Notes on nanobody mutants against a septum formation family protein

The target was a septum formation family protein from Cellulomonas dongxiuzhuiae, possibly a single domain of it: MERTSRTRRGTPPRGLRRPGAPVLAAVVALGVTGCSWFGGDGTTSTQVLELDVGDCVVTPEEVQAELTDVSTVPCDTTHQMEVYALVPDALDGPDAYPGADALTAFADGACAERFADYVGVDYRDSALFFTYLLPSTRGWSEGDTTVTCLATTTGEPLTASVAGSER
The starting binder was a nanobody, numbered here sequentially from its first residue: QVQLVESGGGLVRTGGSLRLSCAASGSFVSIHQAKWYRQAPGLQREWIATIFASGATDYASSVEGRFTGSRENEETVYLYLNNLEPEDTAVYYCEVFLSITLKAYWGQGTQVTVSS

Predicted structure:
């Protein structure tokens, strides 16, 4: 699963494309990011780049090659995953994209290491699994070097946060 | 849909070796993580190994140095059991988390019996 930075434009830096870009679409999931409204059932479309620790994520029904947005819900609403860590500067953030294999190996270690602090039990003893969202090649070139660690269930959906749950 | 099959258990003498296999089949199967567990009669299930997406492995202290997990490919993982002792007698289970379905699946279990 690959995380995409929607912002191909190089980074805020440049004074870039703000909005006026469709992109923008990307940059600010405008209608949904700063707002607390829901799509009728508590679901909010959240840009992958704007996920925070504690966000509860519903998996999309169709898996696409790149995700720029995911559906988040209140954690007491049925969901499949929860963000438990954000790990910026993966592999010390080299300019060149390090490759999916290197990022996967990094994420395996980084997310395993951070699991217990969030869930309350070491991943070895947990009934949960973890997975992650990795920066895409495009996202990397636009400054996204963050690995997003996700706790997930073993089949039955979650209906509460897993923070401190010791599950 | 997705099927998970464990195999390779059996009866061996103390000091013997076995290779357990856990194979997932179905459309678009890709194992993200696999965990191996065992459960001896009357005891709780014990985590013994994890095989990560990268192929890296982690082990419980009770088996470290004797057991080796490995990834054959996106669909199959192994657990090599070496220098087996009677205390290793248990039903061995794999649990795999698949990257495409984003769900975990359990195998049916395979019996390992180590005779003295």
């Amino acid at each position: 699963m690959e995380r995409t930075s929607r912002t191909r434009r190089g980074t805020p830096p440049r004074g870039l494309r703000r909005p006026g870009a469709p992109v923008l679409a990307a940059v600010v999931a405008l209608g949904v990011t700063g707002c607390s409204w829901f799509g009728g059932d508590g679901t909010t479309s959240t840009q992958v780049l704007e996920l925070d620790v504690g966000d509860c994520v519903v998996t999309p029904e169709e898996v696409q090659a790149e995700l720029t947005d995911v559906s988040t819900v209140p954690c007491d609403t049925t969901h499949q995953m929860e963000v438990y860590a954000l790990v910026p500067d993966a592999l010390d953030g080299p300019d060149a994209y390090p490759g999916a294999d290197a990022l996967t190996a990094f994420a395996d270690g980084a997310c395993a290491e951070r699991f217990a602090d969030y869930v309350g039990v070491d991943y070895r003893d947990s009934a949960l699994f973890f997975t992650y969202l990795l920066p895409s090649t495009r996202g990397w070139s636009e400054g996204d070097t963050t690995v997003t660690c996700l706790a997930t269930t073993t089949g039955e959906p979650l209906t509460a946060s897993v923070a401190g749950s010791e599950r | 849909q997705v099927q998970l099959v464990e195999s390779g258990g059996g009866l061996v003498r103390t000091g013997g070796s076995l290779r357990l296999s856990c194979a997932a089949s179905g459309s678009f199967v890709s194992i993200h993580q696999a965990k191996w567990y065992r459960q001896a009669p009357g005891l709780q299930r014990e985590w013994i190994a994890t095989i990560f997406a990268s192929g890296a492995t982690d082990y419980a202290s009770s088996v470290e140095g004797r057991f080796t997990g490995s990834r054959e490919n996106e669909e199959t993982v192994y657990l090599y059991l070496n220098n087996l002792e009677p205390e290793d007698t248990a039903v061995y289970y794999c649990e795999v988390f698949l990257s495409i379905t984003l769900k975990a699946y359990w195998g049916q279990g395979t019996q390992v019996t180590v005779s003295s």
The structures and binding outcomes in these notes all came from a structure prediction model; none was measured in a laboratory.

The first mutant carried one swap in the starting design, A to R at position 104, in the third binding loop (CDR3). The original alanine was a small contact, resting against the target's F129 and T154. With arginine there, computed binding went down, and the starting design remained the best design so far. The model gave no reliable placement for the mutant, so there were no new contacts to read. A likely reason is size and charge: arginine is long and positively charged, where alanine had fitted closely against the target.

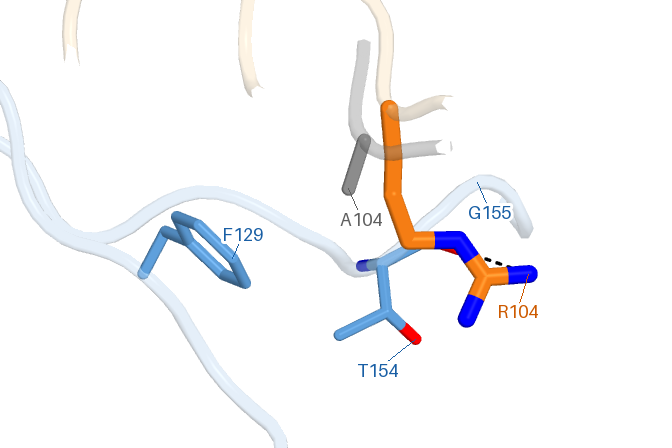
The A to R swap at position 104, with target residues F129, T154 and G155; the old side chain is gray, the new one orange and the target blue. These views use one predicted model apiece and draw its polar contacts as dashes; only those that persist from model to model count as bonds in the text.

The next mutant, again built on the starting design, had F to N at position 52 in CDR2. The phenylalanine was in contact with four target residues: D108, A112, Y123 and F130. The swap was strongly disfavored by the calculation, and the starting design was kept. No dependable pose came back for N52. Asparagine is smaller and polar, so it probably could not replace the broad greasy surface that the aromatic ring had offered to A112, Y123 and F130.

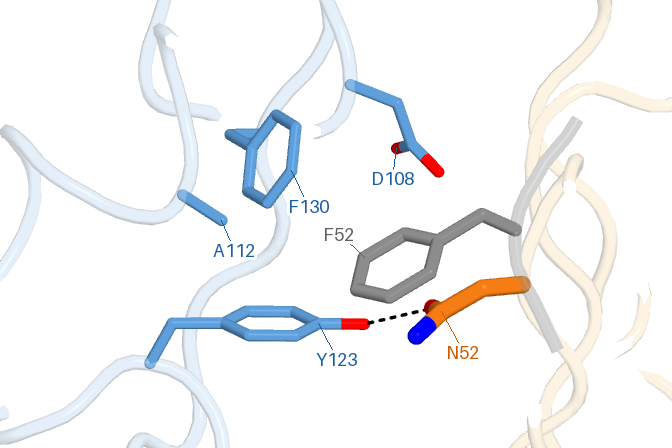
The F to N swap at position 52, with target residues D108, A112, Y123 and F130.

Two swaps in CDR3 then went into the starting design together: F to W at position 97 and L to F at position 102. F97 had packed against the target's F129, T131 and T152, while L102 had touched only T59. The pair made a better predicted binder, and this double mutant became the best design so far. W97 kept all three of its predecessor's neighbors and added a hydrogen bond to the backbone of T153. F102 reached P60 and M81 as well as T59. Elsewhere in the loop, I100 now packed on V63, and A104 paired with T154 backbone to backbone. Larger aromatic side chains probably covered more of the target, but the two swaps were never separated, so neither can take the credit.

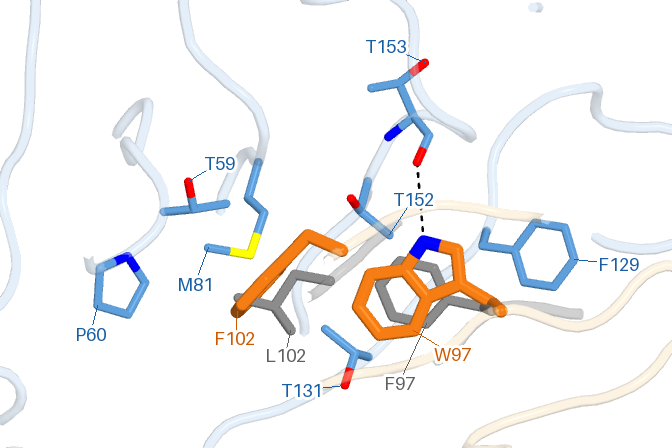
The swaps F to W at position 97 and L to F at position 102, with target residues T59, P60, M81, F129, T131, T152 and T153.

On that new background, I was changed to F at position 100, also in CDR3. The isoleucine had been packing on the target's V63. This mutant was a much poorer predicted binder, and the double mutant stayed in place as the best. F100 had no trustworthy position against the target. Both side chains are hydrophobic, so greasiness alone does not explain the loss; the bulkier ring may simply have been too large for the space.

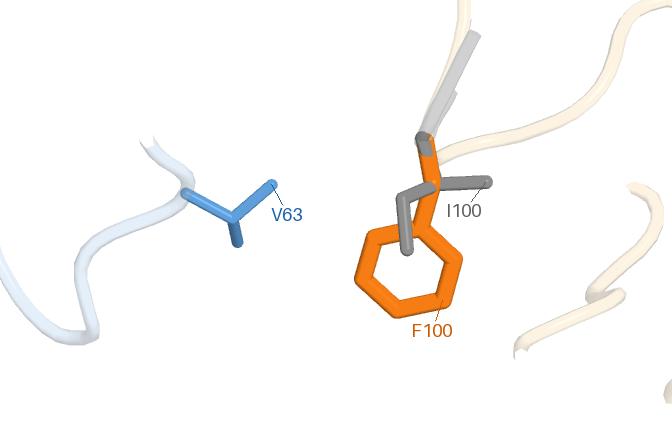
The I to F swap at position 100, laid onto the earlier design's pose, with target residue V63.

The next mutant paired A to S at position 53, in CDR2, with A to S at position 104, in CDR3. A53 made only glancing contact with T104, D108 and Y132 of the target. A104 packed on T154 and shared a backbone-to-backbone hydrogen bond with it. Together the swaps were predicted to impair binding severely, so neither was carried forward. The model did not settle on a pose. Serine is only slightly larger than alanine but is polar, which may have suited one or both of these close-fitting spots badly. The result does not show which swap did the harm.

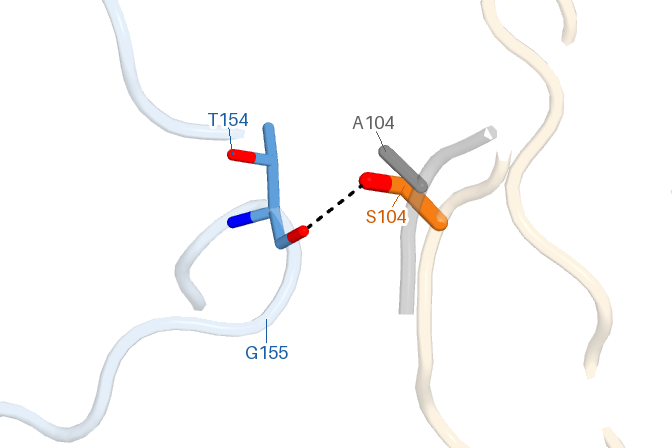
The A to S swap at position 104, with target residues T154 and G155.

H to W at position 32, in CDR1, was then combined with W to Q at position 97, in CDR3. H32 had hydrogen-bonded to the target's T131 and packed on T131 and Y132. W97 had covered F129, T131 and T152 and bonded to the backbone of T153. Computed binding went down sharply, and the best design so far did not change. Again there was no reliable interface to inspect. Glutamine lacks tryptophan's aromatic surface, and tryptophan is much bulkier than histidine, so either swap could plausibly have been at fault.

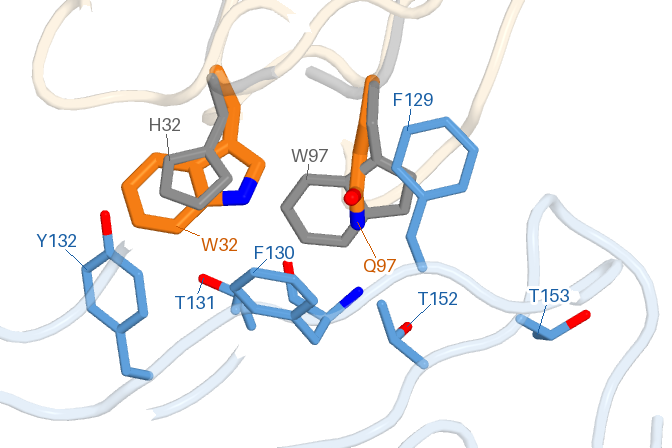
The swaps W to Q at position 97 and H to W at position 32, laid onto the earlier design's pose, with target residues F129, F130, T131, Y132, T152 and T153.

A single swap followed, F to N at position 102 in CDR3. The phenylalanine had been packing on the target's T59, P60 and M81. The calculation disfavored the change by a wide margin, and F102 was retained. This time contacts could be read: N102 packed on T59 and formed a hydrogen bond with it, but P60 and M81 were no longer touched, and the binder as a whole shifted on the target. One polar bond probably did not make up for the lost hydrophobic packing.

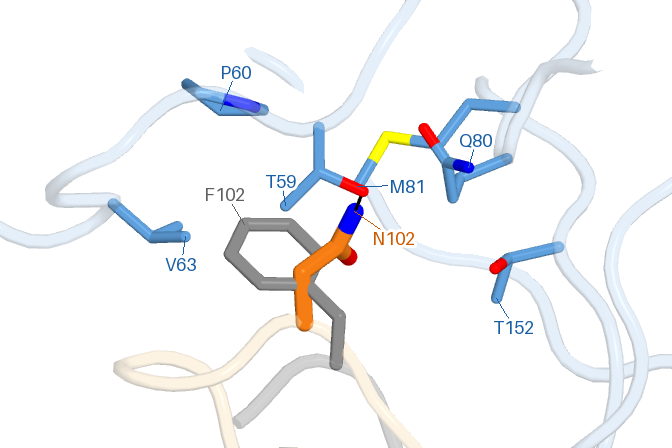
The F to N swap at position 102, with target residues T59, P60, V63, Q80, M81 and T152.

S became I at position 54 in the next mutant. This CDR2 serine packed on the target's T104 and A105 and bonded to D108 through both its side chain and its own backbone. The mutant was a far poorer predicted binder, and S54 stayed. No firm pose emerged for I54. Isoleucine has no hydroxyl group, so it could not keep the side-chain bond to D108, and its extra bulk may also have been unwelcome.

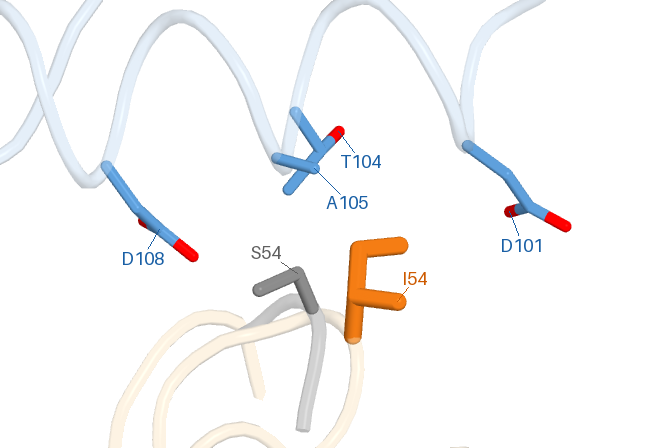
The S to I swap at position 54, with target residues D101, T104, A105 and D108.

Position 54 was changed again, this time from S to D, along with F to Y at position 102. The serine still had its contacts with T104, A105 and D108, and the phenylalanine still packed on T59, P60 and M81. Predicted binding fell heavily, and both original residues were kept. The mutant's placement was too uncertain to describe. Aspartate would bring a negative charge close to the target's own negative D108, a likely source of repulsion. The effect of tyrosine's added hydroxyl could not be judged separately.

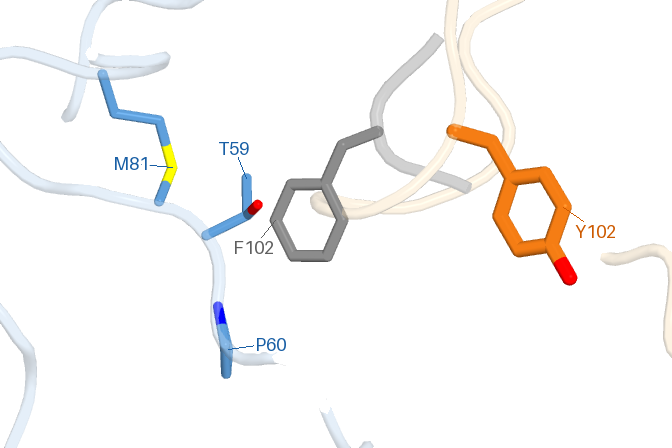
The F to Y swap at position 102, laid onto the earlier design's pose, with target residues T59, P60 and M81.

Attention moved to CDR1, where Q was replaced by M at position 33. In the best design so far, the glutamine packed on the target's F129. The swap was predicted to improve binding by a large margin, and it was carried forward, joining W97 and F102. M33 packed on both F129 and F130, and the neighboring H32 gained a hydrogen bond to the backbone of F130. Methionine is hydrophobic where glutamine is polar, which probably suits a spot facing two phenylalanines.

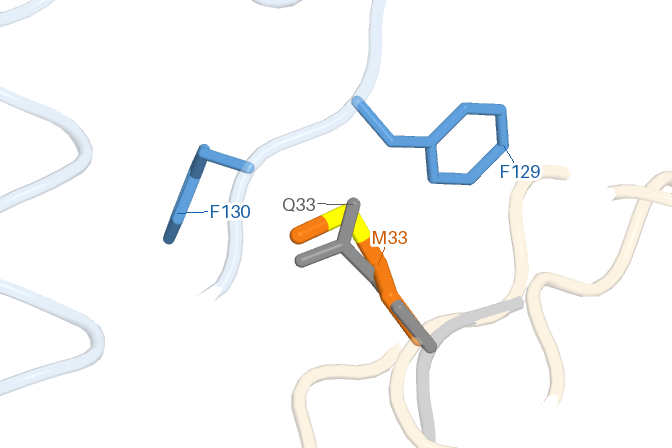
The Q to M swap at position 33, with target residues F129 and F130.

With M33 in place, position 52 was revisited, F to L this time. F52 still lay against D108, A112, Y123 and F130 of the target. Computed binding dropped steeply, and the phenylalanine was kept. L52 could not be placed with any certainty. Leucine is hydrophobic, so the loss suggests that hydrophobic character alone was not enough here; the size and flatness of the aromatic ring probably mattered too.

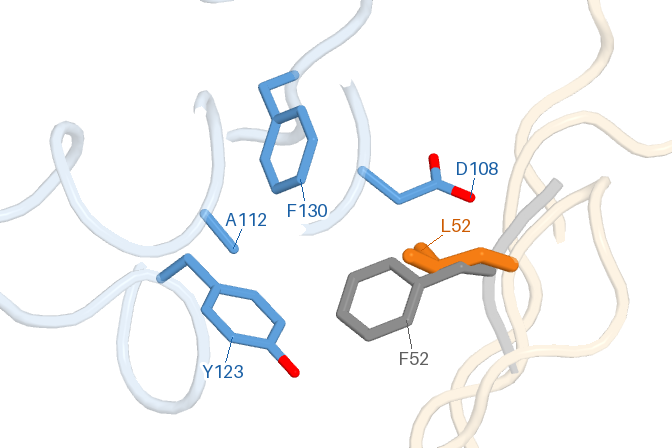
The F to L swap at position 52, laid onto the earlier design's pose, with target residues D108, A112, Y123 and F130.

The next swap was K to R at position 35 in CDR1. The lysine side chain hydrogen-bonded to the backbone of the target's Y123 and packed on Y123 and F129. Despite keeping the positive charge, the mutant was much the poorer predicted binder, and K35 remained. R35 still packed on F129, but its hydrogen bond went to the backbone of S126 instead. T50 lost its bond to Y123, W97 its bond to the backbone of T153, and F102 its contact with M1. Arginine's larger end group probably fitted less well than lysine's.

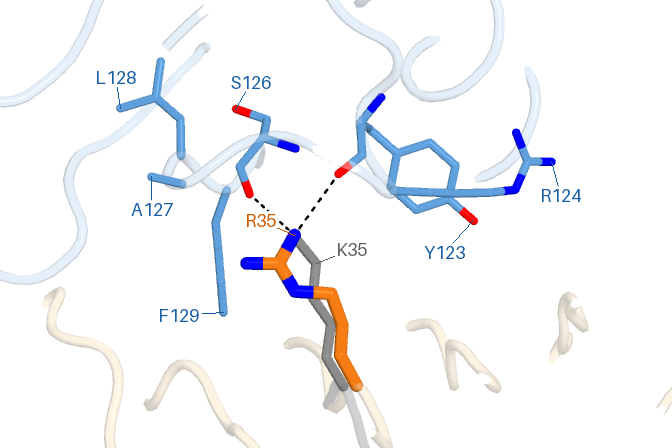
The K to R swap at position 35, with target residues Y123, R124, S126, A127, L128 and F129.

D was then changed to F at position 58, at the edge of CDR2. The aspartate had hydrogen-bonded to the target's Y123 and formed a salt bridge with R124. The calculation came out strongly against the swap, and D58 was left alone. The model offered no settled pose. Phenylalanine has no charge to pair with R124, which is the most likely reason for the fall.

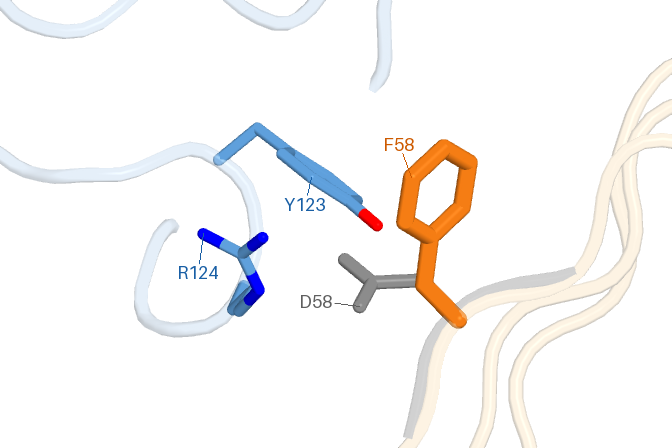
The D to F swap at position 58, laid onto the earlier design's pose, with target residues Y123 and R124.

E to D at position 95, in CDR3, was a milder change that kept the negative charge. The glutamate had packed on the target's F129. Computed binding still went down, though less drastically than in many of the other mutants, and E95 was kept. D95 also packed on F129, and K35 even gained hydrogen bonds to the backbones of S126 and L128. Against that, A104 lost its backbone pairing with T154, and F102 lost M1. Aspartate's shorter side chain may have disturbed the loop, but the contacts do not settle the matter.

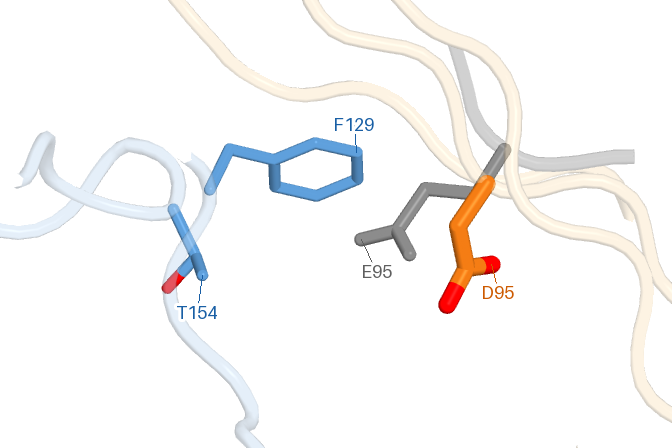
The E to D swap at position 95, with target residues F129 and T154.

Position 35 came up again, now K to M. The lysine's bond to the backbone of Y123 and its packing on Y123 and F129 were as before. The result was a large predicted loss of binding, and the lysine stayed. M35 packed only on F129. H32 lost its bond to the backbone of F130, W97 its bond to the backbone of T153, and F102 its contact with M1. Methionine has no charged end group and could not replace lysine's hydrogen bond.

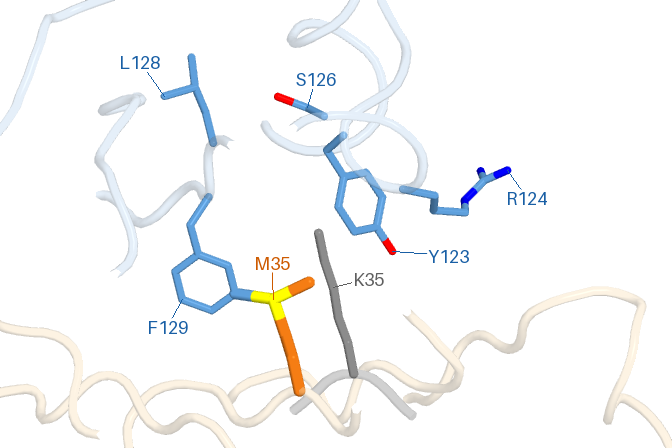
The K to M swap at position 35, with target residues Y123, R124, S126, L128 and F129.

The next mutant had T to L at position 50 in CDR2. The threonine had both packed on the target's Y123 and hydrogen-bonded to it. Leucine here was a poorer predicted binder, by a clear but not extreme margin, and was not adopted. L50 still packed on Y123, and D58 now packed on R124, but the hydrogen bond was gone, as were K35's packing on Y123 and F102's contact with M1. Leucine lacks the hydroxyl group, so the missing bond is a reasonable explanation.

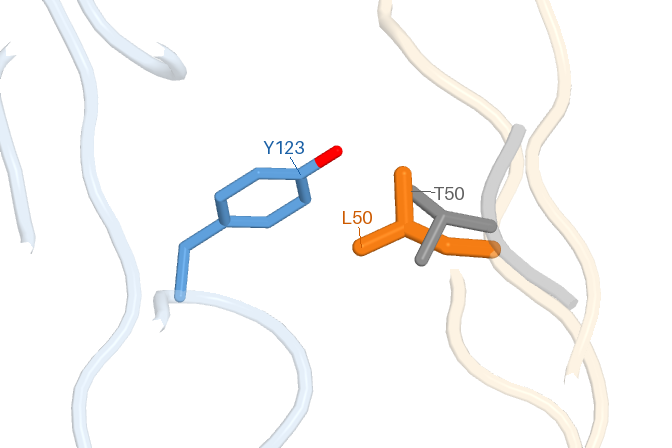
The T to L swap at position 50, with target residue Y123.

A to Y at position 53 was then paired with I to V at position 100. A53 was still only grazing T104, D108 and Y132, while I100 packed on V63. Predicted binding worsened greatly, and the best design so far held its place. Y53 packed on T104, but V100 had no lasting contact with the target. K35 gained bonds to the backbones of S126 and L128, and F102 touched V63, while H32 and W97 lost their backbone bonds and K35 its packing on Y123. Tyrosine may have been too bulky, or valine too small; the pair cannot be untangled.

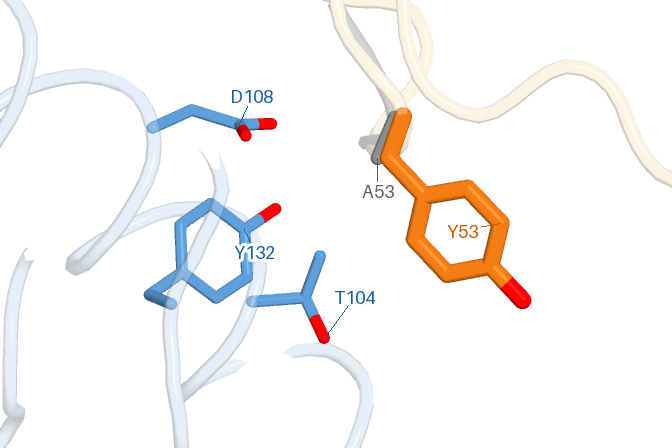
The A to Y swap at position 53, with target residues T104, D108 and Y132.

Finally, F to G at position 52 was combined with S to D at position 54. F52 had its four target neighbors, D108, A112, Y123 and F130, and S54 had its contacts with T104, A105 and D108. The calculation strongly disfavored the mutant, and neither swap was kept. No credible pose was returned. Glycine has no side chain to fill the aromatic ring's place, and aspartate again put a negative charge near D108, so both may have contributed.

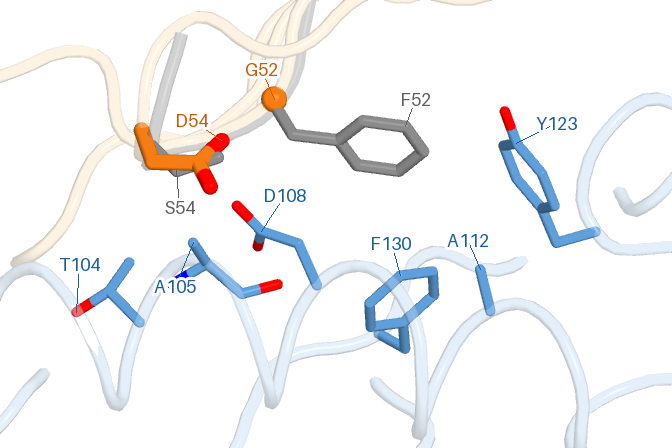
The swaps S to D at position 54 and F to G at position 52, laid onto the earlier design's pose, with target residues T104, A105, D108, A112, Y123 and F130.

The best design overall was therefore the one carrying M33, W97 and F102, a far better predicted binder than the starting nanobody: QVQLVESGGGLVRTGGSLRLSCAASGSFVSIHMAKWYRQAPGLQREWIATIFASGATDYASSVEGRFTGSRENEETVYLYLNNLEPEDTAVYYCEVWLSITFKAYWGQGTQVTVSS

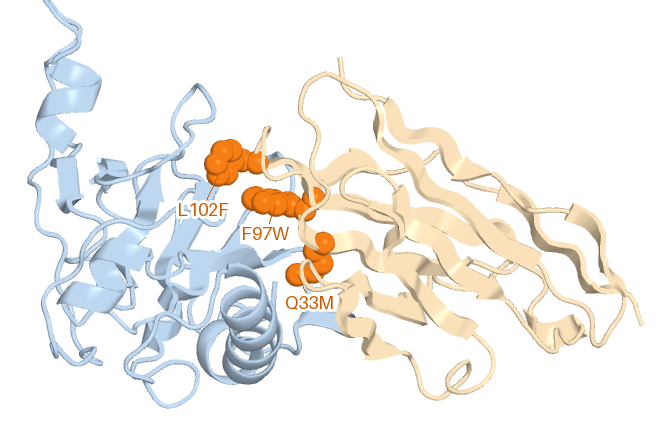
The whole final complex, with the target in pale blue, the binder in pale orange and the side chains that differ from the start as orange spheres.

Taken together, the predictions favored a binder that meets this target's hydrophobic patches with well-fitted greasy side chains and its polar points with specific partners. At position 52, they favored phenylalanine: asparagine and leucine each failed alone, and glycine failed alongside another swap. At position 33, methionine suited F129 and F130 better than glutamine did. Tryptophan at 97 and phenylalanine at 102 improved the prediction as a pair, so their separate shares are unknown, though asparagine at 102 was clearly unfavorable.

Among the polar positions, the predictions favored lysine at 35, since neither arginine nor methionine could stand in for it, and aspartate at 58, opposite the target's R124. They also favored threonine at 50, bonded to Y123, and glutamate at 95, though the reason there is less clear. Serine at 54 looked well matched to D108: isoleucine failed alone, and aspartate failed in two pairs.

The changes to avoid were mostly those that ignored the available space or charge. Phenylalanine at 100 and arginine at 104 were both unfavorable on their own. Serine or tyrosine at 53, serine at 104, valine at 100, tryptophan at 32 and glutamine at 97 appeared only in losing pairs, so the case against each remains tentative.